Designing a minibinder for a bacterial RNA-binding protein

The target is a bacterial RNA-binding protein, or possibly one domain of it: MSRHFFIDAYNVIRSSDRLSLGPLDQQREKLLSFVEYVLASGSSRTAATIVFDGKPGRFLPRPRPRIRIIFSVDKDADTILKNLIDDLRYPQTAVVVTNDRAIQKWVRGAKASVLSCKEFLSIKKKTSPAQPSDKIDPMAANTITKDLEKIWLKKK

The starting binder is: SEEEELEEAKRMAFDLFYMFLGFYDDPDVERVFEEFADDVLKRFSGEIREKAREALDLIRRFMRRQ

Here is the predicted structure of the unmutated complex.
């Protein structure tokens, strides 16, 4: 059976030093990239719904076929998550990612599974938390970024 | 439009670079990178695809030094 992650976005972001660095739109993009990687590493039938509390602002990410994005706008993310799980025909295929203990209890009562944000972040983490650039030279990363930018500016 | 396609290709290439920076020590990263790289190249054609190929090759060289 396919699995579906239902993710409390800012709960996950705040649980990770790497994801929480930088401006909000970068944080959102890094979370999308992390989730996309997790899905690509697993079964092709695995999907995710990411719930952001609040409004999108100027955030306009590229579409990703197996990732659905929801902004709560005038509601809170907890309400959106509960409604999503209540609407499921087969809640046993759902995994809700949150640190909120009340939501975790509710989710288990609804016959869905729970991961804490750190458990979810650990799915693909092999090393202990590292300082930025512990294993990657920041000068080399900067050089690649600049070289990548130049590729798109070239004319024939 | 061609300008919109170029920006999309650029964004997808940078997404792959940022994915590597986040997962450089994961054993799956090269396999996942190559799967997404194939998708990028299939999505675009002509000059845009060649720019995307150049970007992906640059990222590959960086990845191999890790």
């Amino acid at each position: 059976m396919s699995r579906h992650f239902f993710i409390d976005a800012y709960n996950v972001i705040r649980s990770s030093d790497r994801l929480s660095l930088g401006p909000l739109d970068q944080q959102r993009e890094k979370l999308l990239s992390f989730v996309e990687y997790v899905l690509a590493s697993g079964s092709s039938r695995t999907a995710a719904t990411i719930v952001f509390d609040g409004k999108p602002g100027r955030f306009l990410p590229r579409p990703r076929p197996r990732i659905r994005i929801i902004f709560s706008v005038d509601k809170d993310a907890d309400t959106i998550l509960k409604n999503l799980i209540d609407d499921l025909r087969y809640p046993q295929t759902a995994v809700v990612v949150t640190n909120d203990r009340a939501i975790q209890k509710w989710v288990r009562g609804a016959k869905a599974s729970v991961l804490s944000c750190k458990e979810f972040l650990s799915i693909k983490k092999k090393t202990s938390p590292a300082q930025p650039s512990d294993k990657i030279d920041p000068m080399a990363a900067n050089t690649i970024t600049k070289d990548l930018e130049k590729i798109w500016l070239k004319k024939k | 439009s061609e300008e919109e396609e170029l920006e999309e290709a650029k964004r997808m290439a940078f997404d792959l670079f940022y994915m590597f920076l986040g997962f450089y020590d994961d054993p799956d990263v090269e396999r996942v990178f190559e799967e997404f790289a194939d998708d990028v190249l299939k999505r675009f054609s002509g000059e845009i695809r060649e720019k995307a190929r150049e970007a992906l090759d640059l990222i590959r060289r960086f990845m191999r030094r890790q």

Every structure here is predicted, and each verdict on binding is computed from the modelled interface, not measured.

1. What do G22N and K51R do to the starting binder? Prediction: the variant scores far above it and becomes the best design so far. In helix 1, G22 hardly reaches the target, whereas N22 hydrogen-bonds with target R18 and K30 and rests against F34. In helix 3, R51, like the lysine before it, bonds to the backbone around target W152. Filling the space at 22 plausibly helps, but neither change is tested alone.

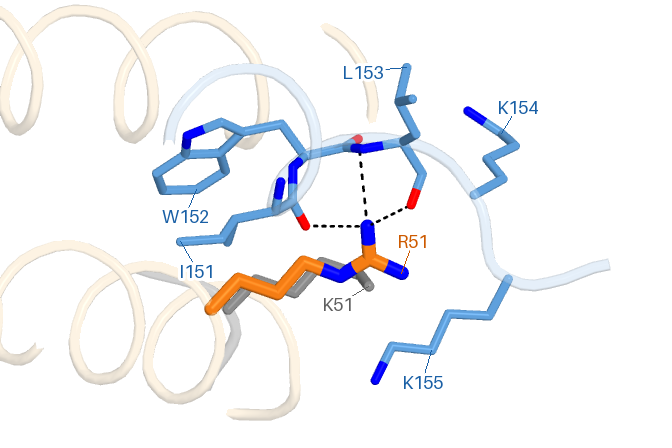
K51R near target I151, W152 and K154, with the old side chain gray, the new one orange and target residues blue. Throughout, dashed lines are the polar contacts of just the one model drawn; the text goes by what most predictions agree on, which may be fewer bonds.

2. How does that design respond to D15G, Y24S, D25E and A55S? Prediction: the variant is superior by the score, and all four changes carry forward. G15 gives up salt bridges to target R62 and R64 but escapes the like charges of E29 and E36. In the binder's loop, S24 keeps only tyrosine's contact with target I136, and E25 trades a salt bridge with R18 for a backbone bond at D134. S55 adds a hydrogen bond to target W152. That bond and the relief of repulsion may outweigh the losses.

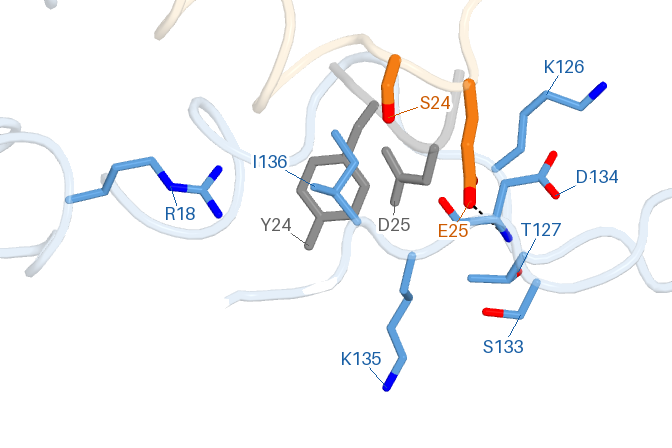
Y24S and D25E beside target R18, D134, K135 and I136.

3. What follows from L6Q, R51Q, E54K and S55G? Prediction: the calculation disfavors them relative to the best design so far. Binder Q6 only grazes target W152, Q51 lacks arginine's backbone bonds, and G55 cannot supply serine's hydrogen bond. K54 reverses a charge, removing the salt bridge to target K154. All four loosen contacts with the same patch, which probably explains the decline.

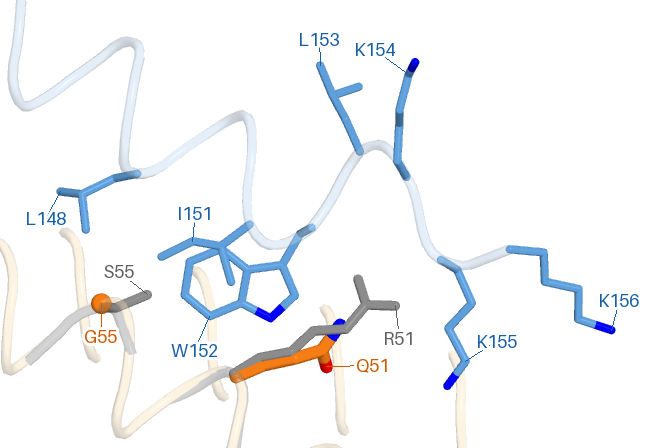
R51Q and S55G near target I151, W152 and K154.

4. Where do K10I, S24V, F36I and R51V leave the design? Prediction: far below the best design so far. Binder I10 and V24 retain their target partners, W152 and I136. In helix 2, however, I36 loses phenylalanine's contacts with target Y37 and A40. V51 touches only target K155, and its short nonpolar side chain cannot bond to the backbone as arginine does, a plausible part of the cost.

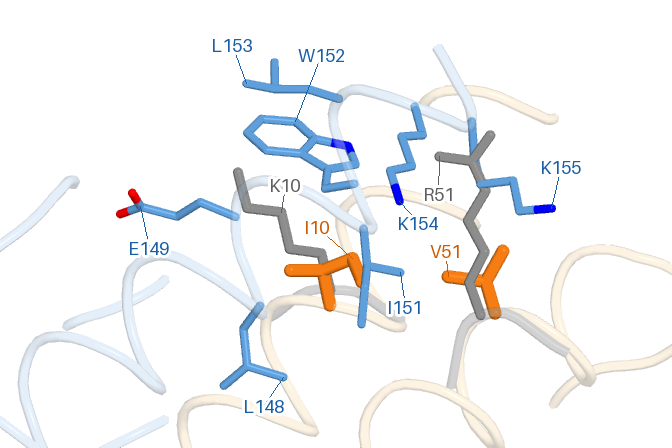
R51V and K10I around target I151, W152 and K155.

5. What about L6I, D39T, I48V and F62N? Prediction: this variant is inferior by the score. The first three alter little at the interface. Binder F62, in helix 3, covers target I136, A140 and I144, while N62 reaches only I144. A small polar amide seems a poor match for this nonpolar surface.

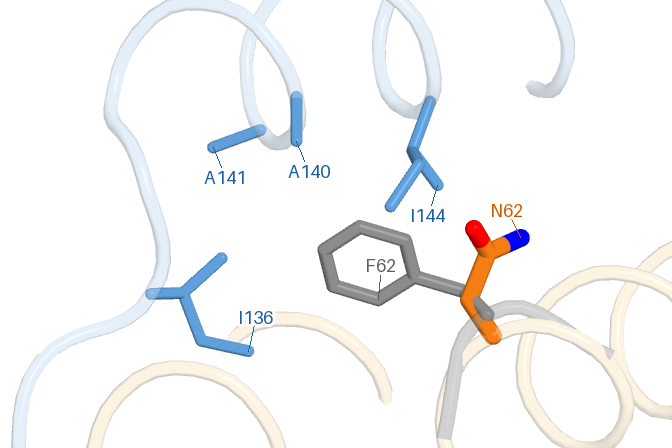
F62N facing target I136, A140 and I144.

6. How do K10H, R11T, L16Y and D26G fare? Prediction: they are heavily disfavored, and no reliable binding arrangement emerges. In the best design so far, binder K10 lies against target W152, R11 spans D25, Q26, E29 and the backbone of R58, and D26 hydrogen-bonds to Y37. L16 only brushes target S33. Several anchors change at once, so the blame cannot be assigned.

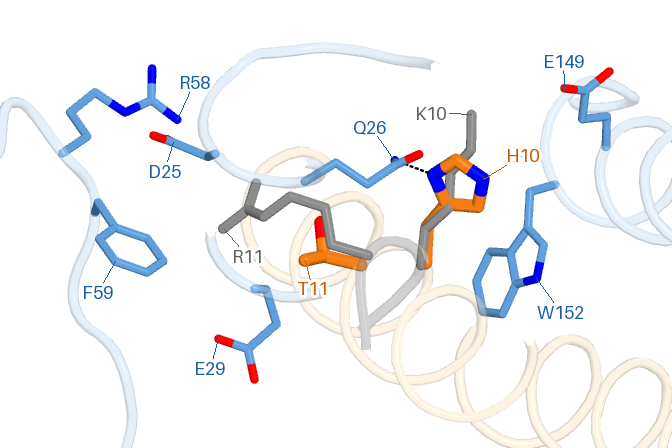
R11T and K10H with target D25, Q26, E29, R58 and W152.

7. What is the effect of F36K, E54N and L58F? Prediction: the variant scores below the best design so far. Binder K36 exchanges aromatic packing for a salt bridge with target E36, and F58 meets the same target residues as leucine: I144, D147 and L148. Neutral N54 loses the salt bridge to target K154 and most of its contact with I151. As in variant 3, replacing E54 may contribute.

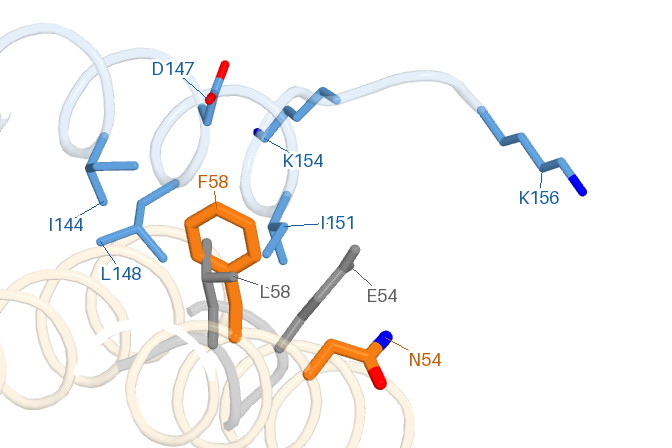
L58F and E54N alongside target I144, L148, I151 and K154.

8. What happens with E8Q and Y18T, both in helix 1? Prediction: the pair is severely damaging. Binder E8 scarcely touches target L60, but Y18 lies against R18, L19, K30 and F34. Neither replacement holds a steady contact, the binder shifts, and its R11 leaves target D25 and Q26. Threonine has neither the ring's reach nor a charge to attract the basic neighbors, which may matter here.

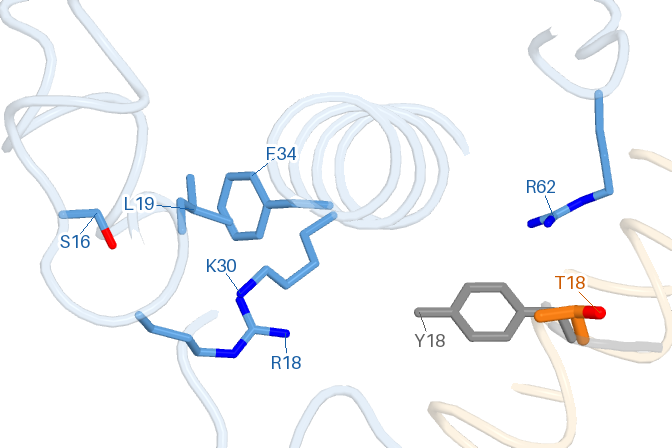
Y18T near target R18, L19, K30 and F34.

9. And Y18D, F36R and R51K? Prediction: these changes are advantageous, and the variant becomes the best design so far. Binder D18 touches fewer residues than tyrosine, but sets a negative charge beside target R18 and K30. R36 makes only glancing contact with target E36 and A40, and the restored K51 still bonds to the target backbone. Charge matching at 18 could explain the gain, though it is not isolated. The aromatic rings at 18 and 36 appear replaceable.

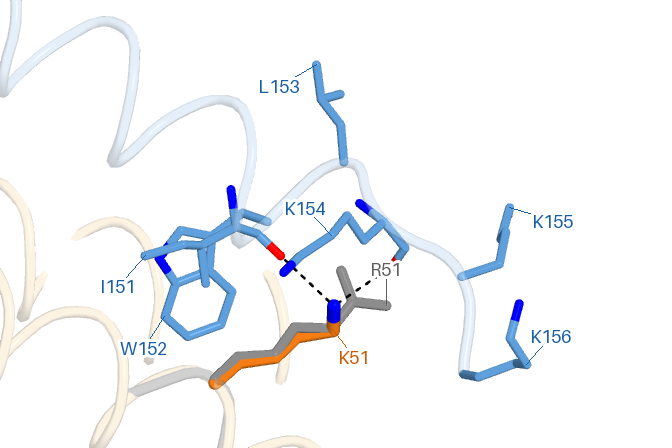
R51K beside target I151, W152 and K154.

10. How does this design take R11D and K51R? Prediction: the variant is far inferior by the score. Binder R51 keeps backbone bonds near target W152, but D11 abandons arginine's contacts with D25, Q26, E29 and R58. The binder moves, and its D18 leaves target R18 and K30. Since R51 appears in earlier favored variants, the likelier cause is D11, which puts a negative charge opposite acidic residues.

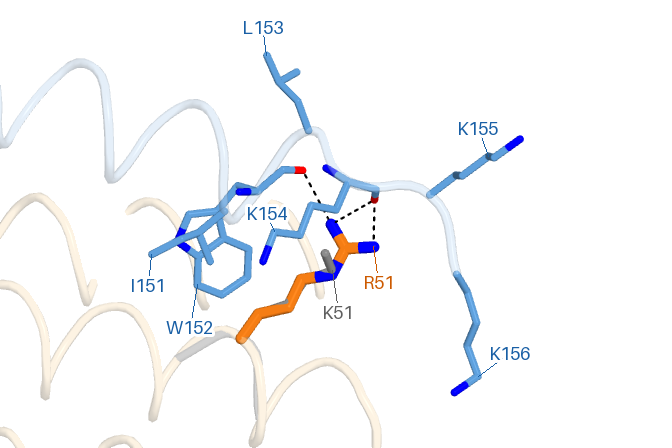
K51R near target I151, W152 and K154, with the old binder laid onto the new pose.

11. What comes of K10N, V29L, R43K and Q66F? Prediction: the score falls far below that of the best design so far. Yet binder N10 still touches target W152, L29 keeps valine's contacts with Y37, and K43, like arginine, sits near the like-charged R62. F66 even adds packing on target I136. The contacts do not account for so large a drop.

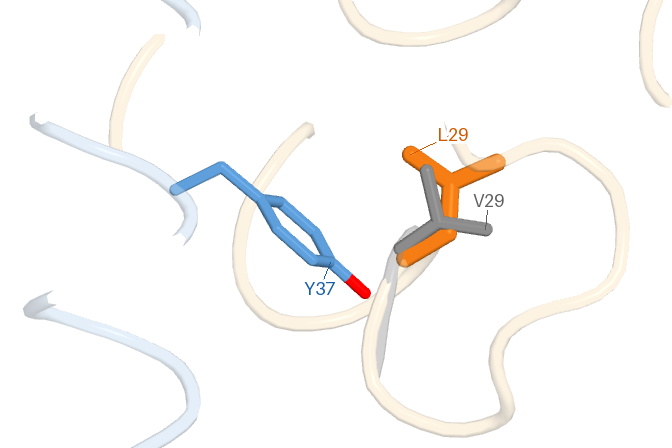
V29L next to target Y37.

12. What does the calculation make of R31F and F62L? Prediction: it strongly disfavors them and finds no dependable placement for the binder. R31, in helix 2, only skims target A40 and S41, whereas F62 covers I136, A140 and I144. Nonpolar character alone may be insufficient at 62, although the new phenylalanine at 31 could also be responsible.

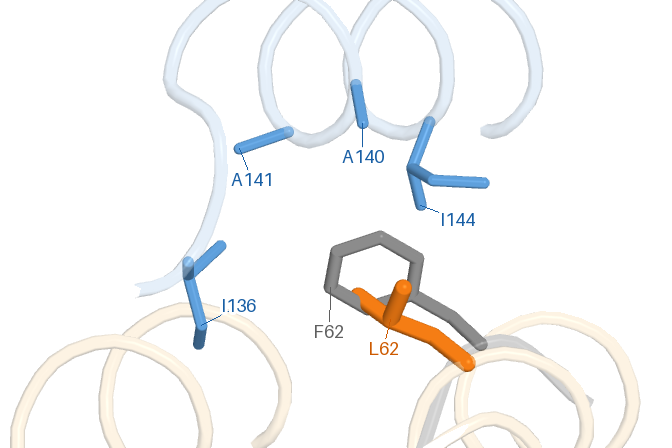
F62L near target I136, A140 and I144, with the variant laid onto the earlier design's pose.

13. How do A9E, K10F, R36P and F62Y compare with the best design so far? Prediction: they score far below it, and the model cannot settle on a complex. Binder A9 and K10 normally flank target W152, and F62 lies on the nonpolar patch at I136. The changes bring a charge to the first site and a hydroxyl to the second, while proline at 36, a marginal contact, may disrupt helix 2. Any of these could contribute.

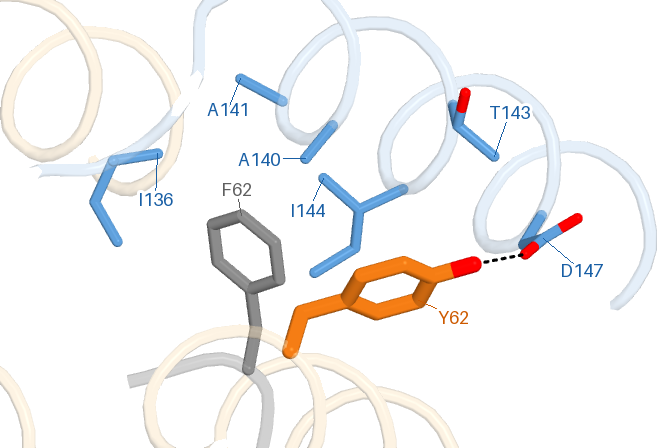
F62Y with target I136, A140 and I144.

14. What results from K10W, G15T, V29N and K51E? Prediction: the combination is highly damaging, leaving the binder's position uncertain. Binder K10 and K51 both normally contact target W152, V29 meets Y37, and G15 lies lightly against Q26, K30 and S33. Added bulk at 10 and 15, polarity at 29 or reversed charge at 51 might each interfere.

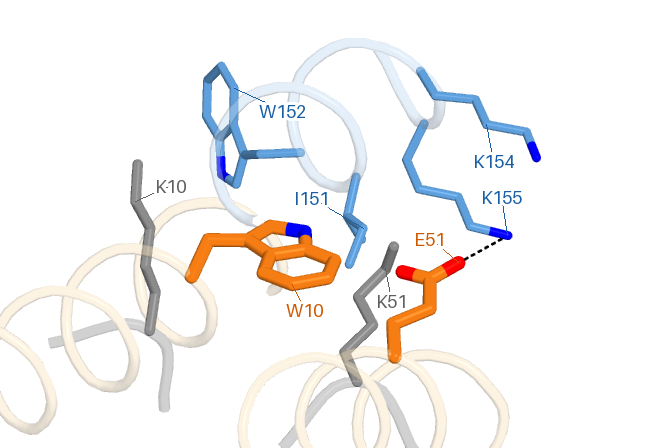
K51E and K10W near target I151, W152 and K154.

15. What if R11D and K51R are joined by D18T? Prediction: the variant is far inferior to the best design so far. Binder R51 again bonds to the target backbone, but D11 and T18 make no lasting contacts, giving up the sites around target Q26 and R18. Binder N22 also leaves target F34. Echoing variants 8 and 10, this suggests that positions 11 and 18 help seat helix 1.

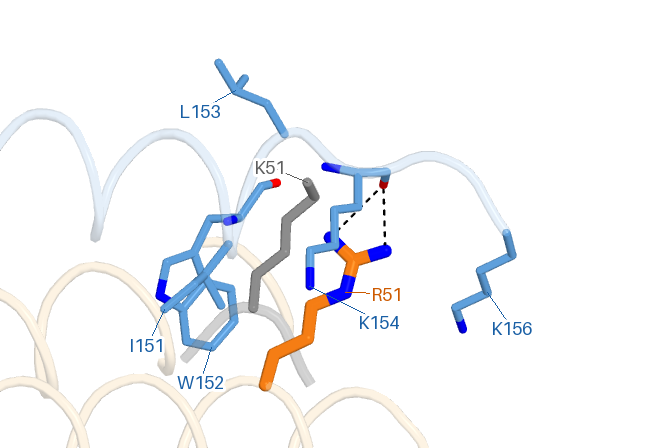
K51R against target I151, W152 and K154.

16. How do A13V, K51I and F62D play out? Prediction: the variant scores below the best design so far. Binder V13 gains contact with target W152, but I51 loses lysine's backbone bonds to I151 and K154. Like asparagine earlier, D62 keeps only target I144. The extra packing apparently cannot offset these losses.

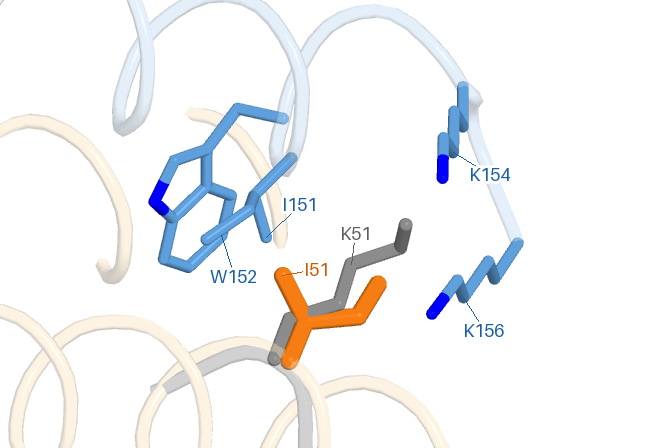
K51I beside target I151, W152 and K154.

The best design overall is variant 9, which scores far above the start and has a confidently predicted interface. It carries D15G, Y18D, G22N, Y24S, D25E, F36R and A55S, with position 51 back to lysine.

Its sequence is: SEEEELEEAKRMAFGLFDMFLNFSEDPDVERVFEERADDVLKRFSGEIREKARESLDLIRRFMRRQ

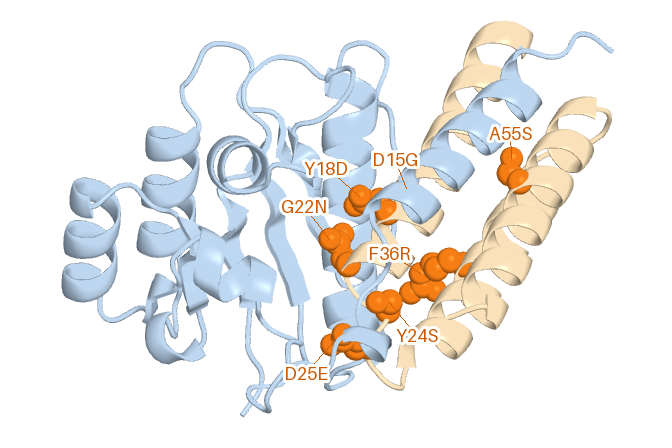
The whole final complex, with the target pale blue, the binder pale orange and side chains that differ from the start as orange spheres.

What does this target want from a binder? The predictions favor nonpolar cover for its surface from I136 to L148, supplied by binder F14, F17, F20, L21, L58, I59 and F62. Around target W152, they favor packing from binder L6, A9 and K10, a hydrogen bond from S55, lysine or arginine at 51 to reach the backbone, and an acid at 54 for target K154.

Elsewhere, the favored design sets binder R11 by target D25 and E29, D18 by target R18 and K30, and the amide of N22 by target R18 and F34. Binder M19, F23, V29 and V32 surround target Y37, and D26 hydrogen-bonds to it.

The calculations argue against an acid at binder position 11, threonine at 18, uncharged or acidic residues at 51, and replacing K10, E54 or F62. Because the changes always come in groups, these preferences remain inferences about each position.